Mutating a nanobody against a cold-shock domain protein from Ensifer

The starting design is a nanobody that sits on the loops and a short helix of its target, a cold-shock domain (CSD) protein from Ensifer. All structures and outcomes here are computed, and experiments might show different effects on binding.

Target sequence: MITGTIMRFDFNRGYGFVQPEDGSRAVYVDARALYRSGIKSIFPGQTFRFEIWKDEKGRIAARNLRL

Starting nanobody: QVQLVESGGGLVQAGDSLRLSCAASGRTRYINAMAWFRQAPGKEREFVAAILLAFDLTYYADSVRGRFTISKDNAKNTVNLRMNSLKSEDTAIYYCAAVLYFEGTSSDFEKQNWYWGQGTQVTVSS

The two are predicted to dock like this:
Amino acid sequence: MITGTIMRFDFNRGYGFVQPEDGSRAVYVDARALYRSGIKSIFPGQTFRFEIWKDEKGRIAARNLRL
Amino acid sequence: QVQLVESGGGLVQAGDSLRLSCAASGRTRYINAMAWFRQAPGKEREFVAAILLAFDLTYYADSVRGRFTISKDNAKNTVNLRMNSLKSEDTAIYYCAAVLYFEGTSSDFEKQNWYWGQGTQVTVSS
């Protein structure tokens, strides 16, 4: 798992990005991934631990997010 | 089309709590997200809190995080904003807003896709 900070979340479109603390490329996160991780509330600058994976559409995305 | 009616505003003292409600009617099954915004005199309307209804995901502005709670009541098509530890800077007209998931969203800062309620006044005296 890596640690990162949610930068912004477009609640109309249901996705956002998590910036890894090591400075690597921001990672896509969507409302479904947050839901499956049991996360019910978010705010700008919130820190998560998460896994990077390649999703069904080939996107590099976050999953298994934890506070 | 969707109609939104806010209620629960009023005059309170700093440190008090207040609960706002927003009742939605019309095409409510198409609502993707509901939100609260506020506008103080002489300021631009600012985002307060939102809930993405399909996943119950909530999102808060930094200025209200930890003090305000947005929640929904699916049985009543109602979204509530519980405001704790109110400060004088929370004084504003509070607007309920909704966006439908079949309508396009816009990157425009003016939020072209929101349906808006009429607003309810919250005044916090020191």
């Amino acid at each position: 798992m890596i640690t990162g900070t949610i930068m912004r979340f477009d609640f109309n479109r249901g996705y956002g990005f998590v910036q890894p603390e090591d400075g690597s490329r921001a990672v896509y996160v969507d409302a479904r991934a947050l839901y499956r991780s049991g996360i019910k509330s978010i705010f700008p600058g919130q820190t998560f631990r998460f896994e990077i994976w390649k999703d069904e559409k080939g996107r590099i995305a976050a999953r298994n997010l934890r506070l | 089309q969707v109609q939104l009616v806010e209620s629960g505003g009023g005059l309170v003292q700093a440190g008090d709590s207040l609960r706002l409600s927003c009742a939605a009617s019309g095409r409510t099954r198409y609502i993707n997200a509901m939100a609260w915004f506020r506008q103080a005199p002489g300021k631009e309307r600012e985002f307060v809190a939102a809930i993405l209804l399909a996943f119950d995901l909530t999102y808060y502005a930094d200025s209200v995080r930890g003090r305000f709670t947005i929640s929904k009541d699916n049985a009543k098509n109602t979204v509530n904003l519980r405001m704790n530890s109110l400060k004088s800077e929370d004084t504003a007209i509070y607007y309920c807003a909704a966006v439908l998931y079949f309508e396009g969203t816009s990157s425009d800062f003016e939020k072209q896709n929101w349906y808006w309620g009429q607003g309810t006044q919250v005044t916090v005296s020191s």

Residues are numbered sequentially along each chain, not by an antibody scheme. The binder's Ala33, Ala50, Leu52 and Tyr59 surround target Phe11. In CDR2, Phe55 rests on the target's helix, while Leu57 and Thr58 meet the target loop around Lys40 to Ile42. Binder Asn32, Val99 and Thr105 reach target Asn12, and framework Arg65 lies against target Phe43. Each variant mutates the baseline, the best design up to that point, and is compared with it.

1. What happens with Ala33Gly, Leu57Ala, Tyr59Pro and Thr105Val together? Ala33 touches target Phe11, Leu57 lies among target Phe9, Ala31, Leu34, Lys40 and Ile42, and Tyr59 covers target Phe11 and Ile42 to Pro44. Thr105 hydrogen-bonds to target Arg13. Predicted binding is weaker, and the baseline stays. The variant has no reliable pose. Stripping away so much nonpolar surface is a plausible cause, though no single mutation can be blamed.

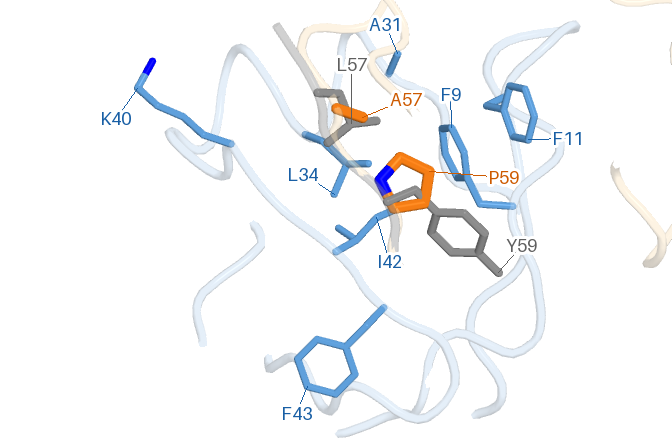
Leu57Ala and Tyr59Pro, overlaid on the baseline pose near target Phe9, Phe11 and Ile42, with old side chains gray, new ones orange and target residues blue. Here and below, any dashes link polar atoms that lie close in one sampled model; some don't hold up in repeat predictions, and the text doesn't count them.

2. How do Leu52His and Phe55Asp fare in CDR2? Leu52 rests against target Phe11, and Phe55 against Ala31, Arg32 and Tyr35 of the target's helix. The pair is expected to hurt and is dropped. No dependable pose emerges. Both mutations put polar groups where hydrophobic ones sat, which probably suits these surfaces poorly despite the nearby arginine.

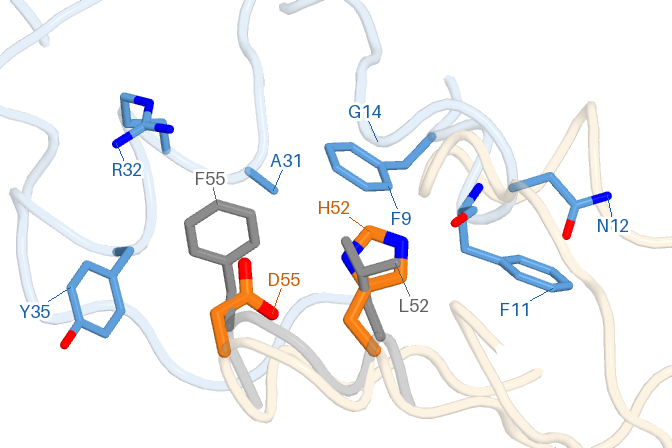
Leu52His and Phe55Asp, overlaid on the baseline pose near target Phe11, Arg32 and Tyr35.

3. What follows from Leu52Ile, Leu57Ile, Thr58Trp and Val99Met? The leucines touch target Phe11 and the patch around target Phe9, respectively. Thr58 hydrogen-bonds to target Lys40, Ser41 and Ile42, and Val99 touches target Asn12. This set is predicted to weaken binding and is not kept. Its placement is uncertain. Losing the threonine hydroxyl could matter, as could changing the shape of the leucines.

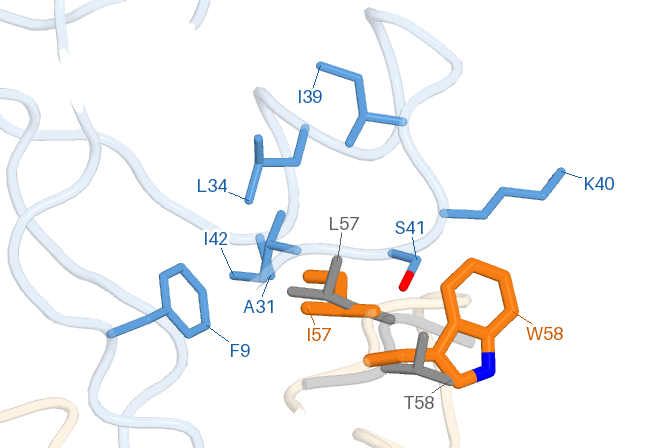
Leu57Ile and Thr58Trp, overlaid on the baseline pose near target Phe9, Lys40, Ser41 and Ile42.

4. What do Phe55Tyr and Phe109Leu do? Phe55 lies on the target's helix, while Phe109 in CDR3 has no consistent target contact. Predicted binding is stronger, and this variant becomes the baseline. Tyr55 keeps the contacts with target Ala31, Arg32 and Tyr35, and Leu109 just grazes target Phe11. A hydroxyl may suit the partly polar helix surface, or leucine may fit better near Phe11, but the two effects cannot be separated.

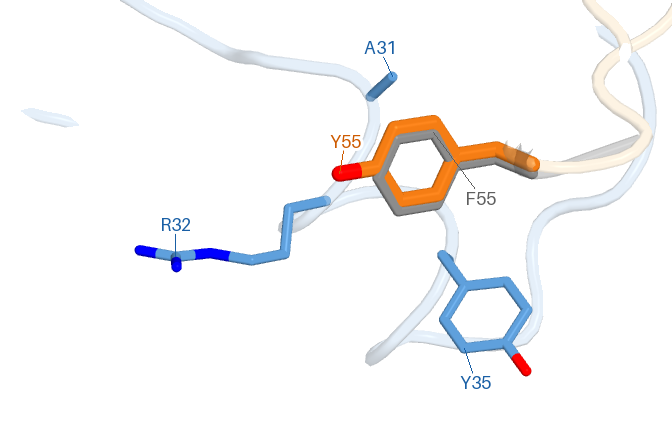
Phe55Tyr beside target Ala31, Arg32 and Tyr35.

5. What is the effect of Asn32Trp alone? This CDR1 asparagine hydrogen-bonds to the backbone of target Asn12. The mutation is expected to help and is carried forward. Trp32 bonds to the backbone of both target Phe11 and Asn12 and leans against Asn12, so it probably gains by combining a hydrogen-bond donor with a broad ring. Other contacts rearrange too. Binder Ala35 and Phe47 meet target Phe11 as Leu57 and Tyr59 leave it, and Tyr59 bonds to the backbone of target Phe9.

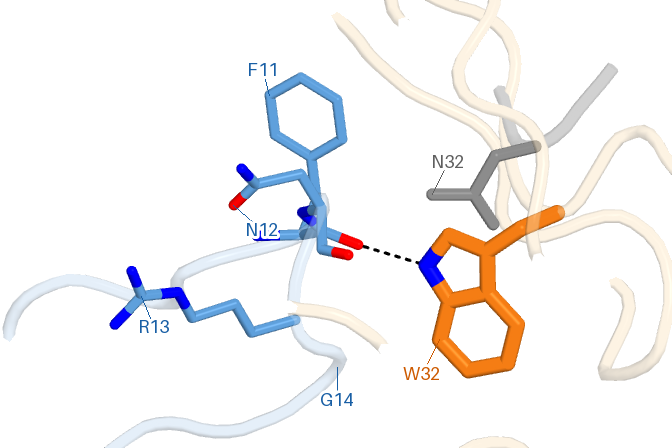
Asn32Trp beside target Phe11, Asn12 and Arg13.

6. How does the design respond to Glu103Ala and Gly104Ile? Neither CDR3 residue touches the target consistently. Predicted binding weakens, so both are left behind. The new residues make no lasting contact either, while binder Tyr59 loses its bond to target Phe9 and Leu57 regains target Leu34. The effect may be indirect, since glycine allows backbone angles that isoleucine resists.

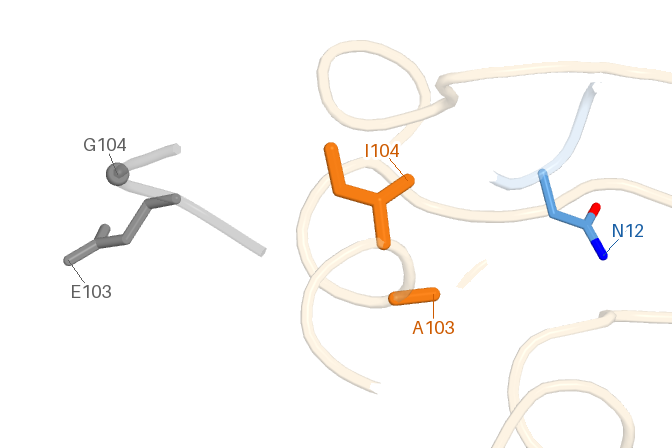
Gly104Ile and Glu103Ala near target Asn12, with the old binder overlaid on the new pose.

7. What about Ala33Ile with Glu110Pro? Ala33 sits against target Phe11, and Glu110 only brushes target Arg13. Predicted binding is much weaker, and the baseline is unchanged. The variant cannot be placed with confidence. Proline may distort CDR3, or isoleucine may be crowded beside binder Trp32, and this pair does not distinguish the two.

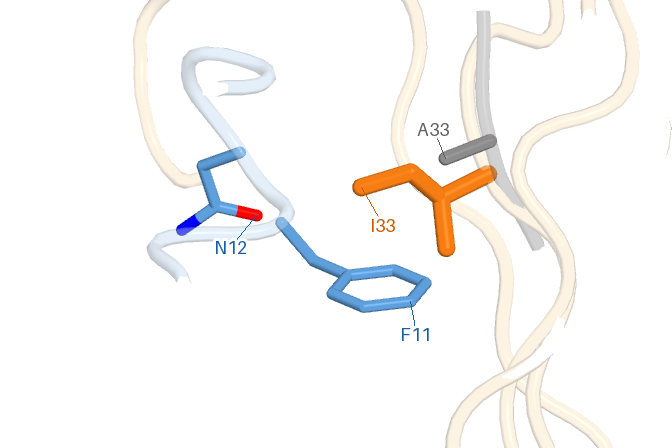
Ala33Ile beside target Phe11 and Asn12.

8. What does Thr105Gly do by itself? In the current baseline, Thr105 no longer has a stable target contact. The mutation is expected to hurt and is set aside. Gly105 does not engage the target either, so the contacts leave this result unexplained.

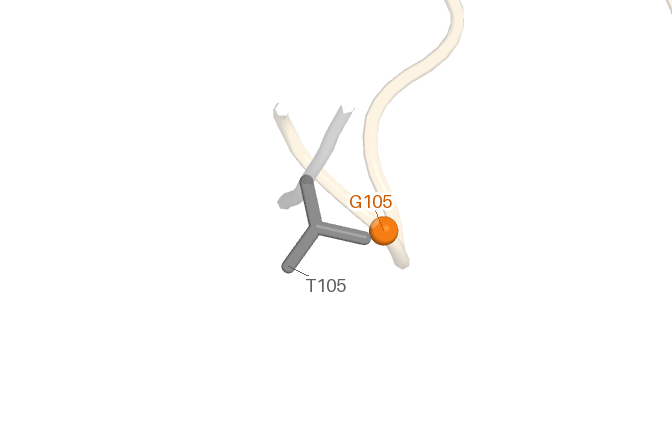
Thr105Gly, with no target residue close enough to draw.

9. How does Trp32His compare? Trp32 bonds to the backbone of target Phe11 and Asn12 and rests on Asn12. With histidine, predicted binding is weaker, so tryptophan stays. His32 makes the same kinds of contact, but binder Tyr59 loses its bond to target Phe9 as Leu57 picks up target Leu34. In this setting, the smaller ring may cover the loop less fully.

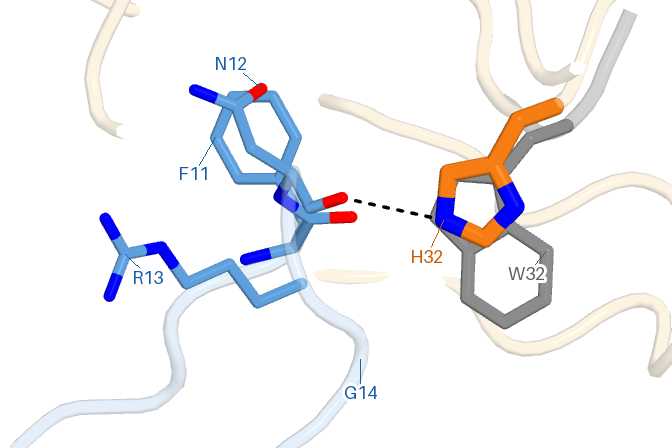
Trp32His beside target Phe11, Asn12 and Arg13.

10. What comes of Leu52Asn and Leu109Phe? Leu52 touches target Phe11, while Leu109 currently has no persistent contact. The pair is predicted to weaken binding sharply and is discarded. No trustworthy pose is found. Phe109 was compatible with the starting pose, so suspicion falls more on the polar amide placed against the target's aromatic ring.

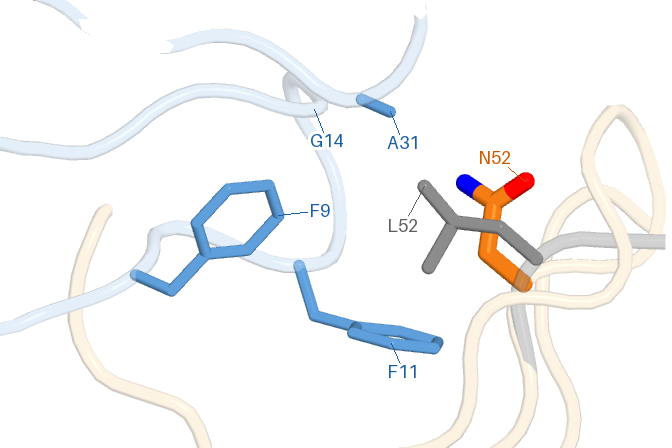
Leu52Asn near target Phe9, Phe11 and Ala31.

11. Where do Trp32Phe, Tyr55Leu, Leu57Ile and Tyr59Arg lead? Trp32 bonds to the backbone of target Phe11 and Asn12, Tyr55 covers the target's helix, and Leu57 and Tyr59 both touch target Phe9 and Ile42. Predicted binding is far weaker, and none is adopted. The pose is unresolved. Possible causes include losing the side-chain donor at position 32 and putting a charge on a nonpolar patch.

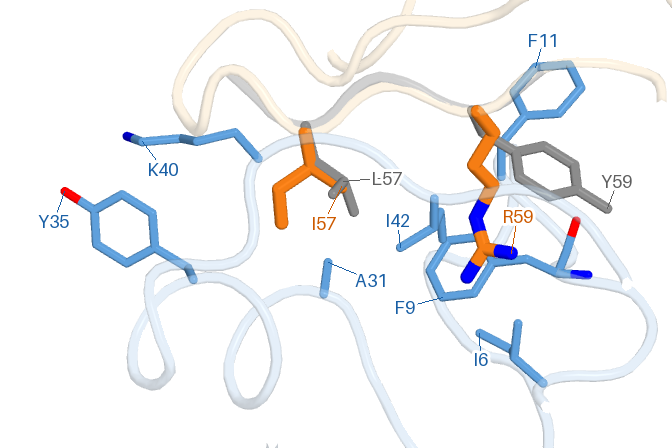
Tyr59Arg and Leu57Ile, overlaid on the baseline pose near target Phe9, Phe11 and Ile42.

12. What results from combining Trp32Asn, Ala33Ile, Glu103Ala and Thr105Gly? Trp32 holds the backbone of target Phe11 and Asn12, Ala33 touches Phe11, and the CDR3 pair has no regular contact. Together they are predicted to strengthen binding, giving a new baseline. The pose shifts. Asn32 bonds to both backbone and side chain of target Asn12, Ile33 lies against Phe11 and Asn12, and the Gly105 backbone bonds to target Arg13. Binder Leu57 gains target Phe11, Leu34 and Ser41, while Ala35, Phe47 and Ala50 leave Phe11. Each mutation, or its equivalent, previously appeared in a design with weaker predicted binding, so they probably depend on context. Asparagine may, for example, leave room for the larger Ile33.

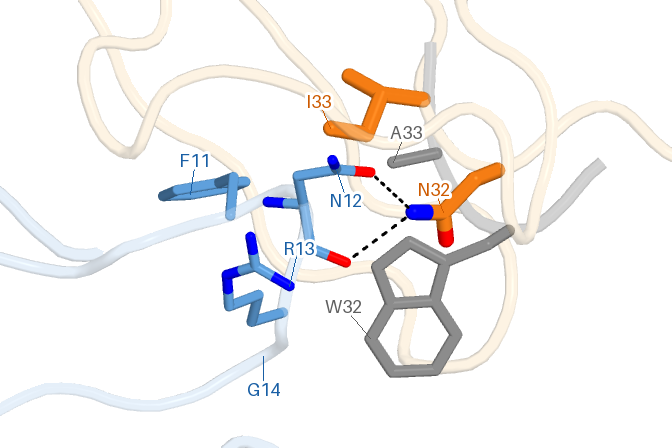
Trp32Asn and Ala33Ile beside target Phe11, Asn12 and Arg13.

13. What do Asp56Trp and Leu100His bring? Asp56 makes only glancing contact with target Lys40, as does Leu100 with target Asn12. They are expected to hurt considerably and are not retained. The new side chains make the same faint contacts, which do not explain the loss. Removing a negative charge near the lysine or disturbing the binder's loops might contribute.

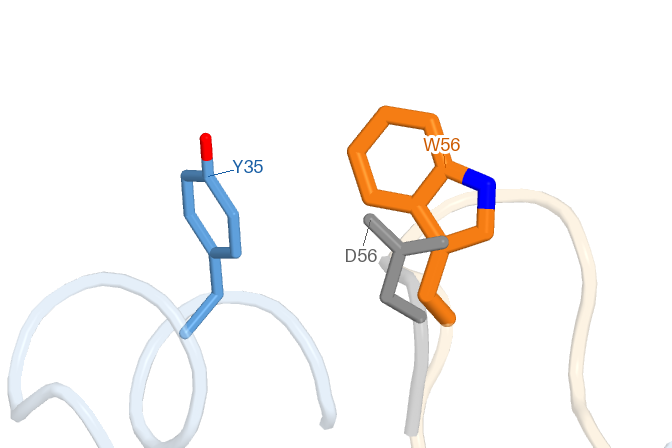
Asp56Trp near target Tyr35.

14. How do Asn32Ile and Ile33Thr turn out? Asn32 hydrogen-bonds to target Asn12, and Ile33 presses against target Phe11 and Asn12. Predicted binding falls steeply, so the baseline holds. Ile32 scarcely reaches Asn12, although Thr33 still touches Phe11 and bonds to its backbone. Binder Val99 gains contact with Asn12, but Gln112 loses its hold there and Leu109 leaves Phe11. The site seems to prefer a polar group at 32 and a nonpolar one at 33, and this pair reverses that order.

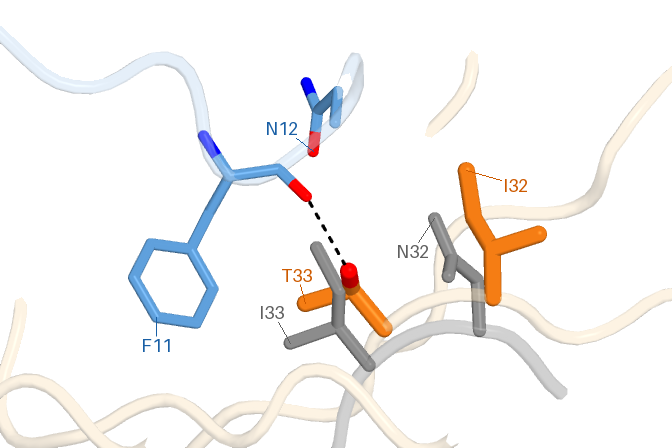
Ile33Thr and Asn32Ile beside target Phe11 and Asn12.

15. What happens with Ile33Tyr and Thr58Leu? Ile33 touches target Phe11 and Asn12, while Thr58 uses its backbone and hydroxyl to bond with the target's Lys40 to Ile42 stretch. The variant has much weaker predicted binding and is dropped. It yields no convincing pose. Tyrosine may be too large for its spot, and leucine cannot replace the hydroxyl's bonds.

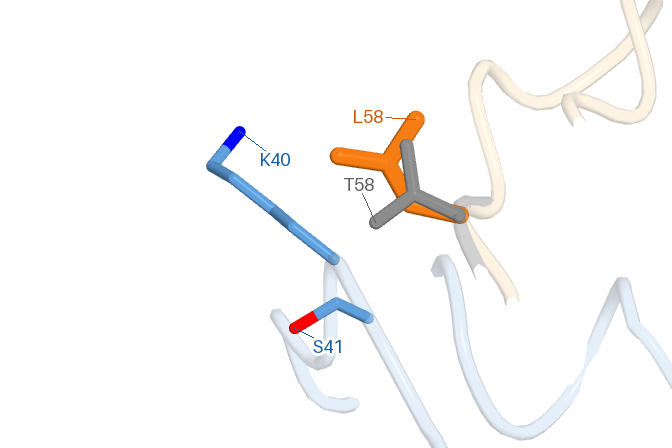
Thr58Leu beside target Lys40 and Ser41.

16. What is the effect of Phe102Gly and Ser106Pro in CDR3? Phe102 has no sustained target contact, and Ser106 skims target Asp10 and Asn12. These mutations are expected to help, and both join the baseline. Gly102 stays clear of the target and Pro106 only grazes target Arg13, so direct contacts do not account for the gain. Added freedom at one position and restraint at the other may favor a suitable loop shape.

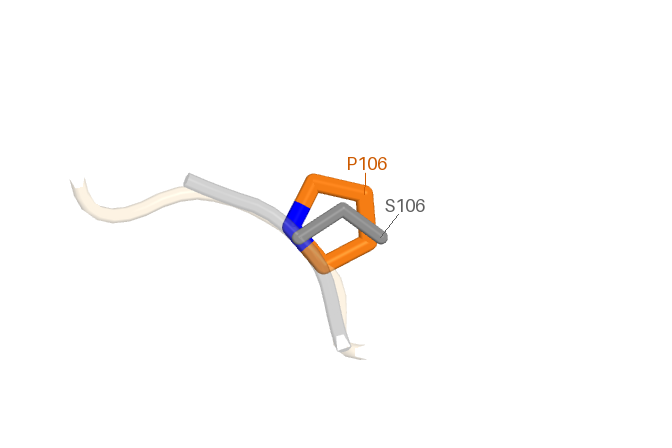
Ser106Pro, with no target residue close enough to draw.

17. How do Asp56Gly and Gly104Ile fare? Asp56 lightly touches target Lys40, and Gly104 brushes target Asn12 and Arg13. Predicted binding is weaker, and neither is kept. Gly56 remains at the fringe of Lys40 and Ile104 makes no consistent contact, although the binder's Ala103 backbone gains a bond to Asn12. Each position has now been changed in two unfavorable pairs, which suggests, without isolating either, that aspartate and glycine are useful here.

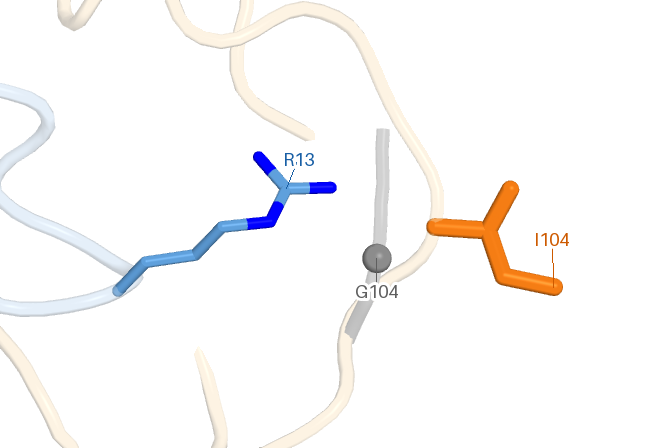
Gly104Ile near target Arg13.

18. What does Leu52Ile do on its own? Leu52 rests against target Phe11. The swap is predicted to weaken binding greatly, and leucine stays. Ile52 still touches Phe11, so a lost contact is not the explanation. Isoleucine has the same size and similar hydrophobicity but branches closer to the backbone, which suggests that exact shape matters here.

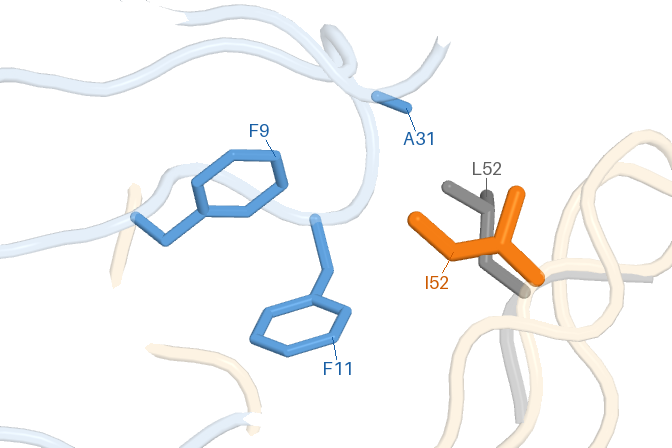
Leu52Ile beside target Phe9, Phe11 and Ala31.

The best design overall is variant 16, with a confidently modelled interface and much stronger predicted binding than the start. It carries Ala33Ile, Phe55Tyr, Phe102Gly, Glu103Ala, Thr105Gly, Ser106Pro and Phe109Leu, with position 32 back at asparagine.

Final nanobody: QVQLVESGGGLVQAGDSLRLSCAASGRTRYINIMAWFRQAPGKEREFVAAILLAYDLTYYADSVRGRFTISKDNAKNTVNLRMNSLKSEDTAIYYCAAVLYGAGGPSDLEKQNWYWGQGTQVTVSS

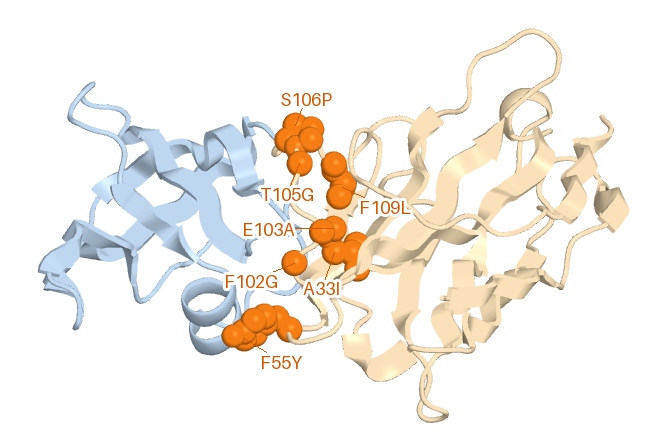
The whole final complex, with the target pale blue, the binder pale orange and side chains that differ from the start as orange spheres.

For this target, the predictions favor a close-fitting nonpolar surround for its Phe11, supplied by binder Ile33, Leu52, Leu57, Tyr59 and Leu109. Leucine at 52 has the most direct support. Leu57 also reaches target Phe9, Leu34 and Ile42, while Tyr59 and Arg65 cover target Phe43. An aromatic ring at binder position 55 suits the helix face formed by target Ala31, Arg32 and Tyr35.

Around that core, the predictions favor hydrogen-bonding partners: binder Thr58 for the target's Lys40 to Ile42 stretch, Asn32 and Gln112 for target Asn12, and the Gly105 backbone for target Arg13. The preferred side chain at 32 appears to depend on its neighbors, with tryptophan favored beside Ala33 and asparagine working in the shifted pose with Ile33.

The clearest thing to avoid is isoleucine at binder position 52. With less certainty, because the mutations came in groups, the predictions also disfavor polar residues there, purely nonpolar ones at 32, tyrosine at 33, bulky replacements for Thr58, and changes to Leu57, Tyr59, Asp56 or Gly104.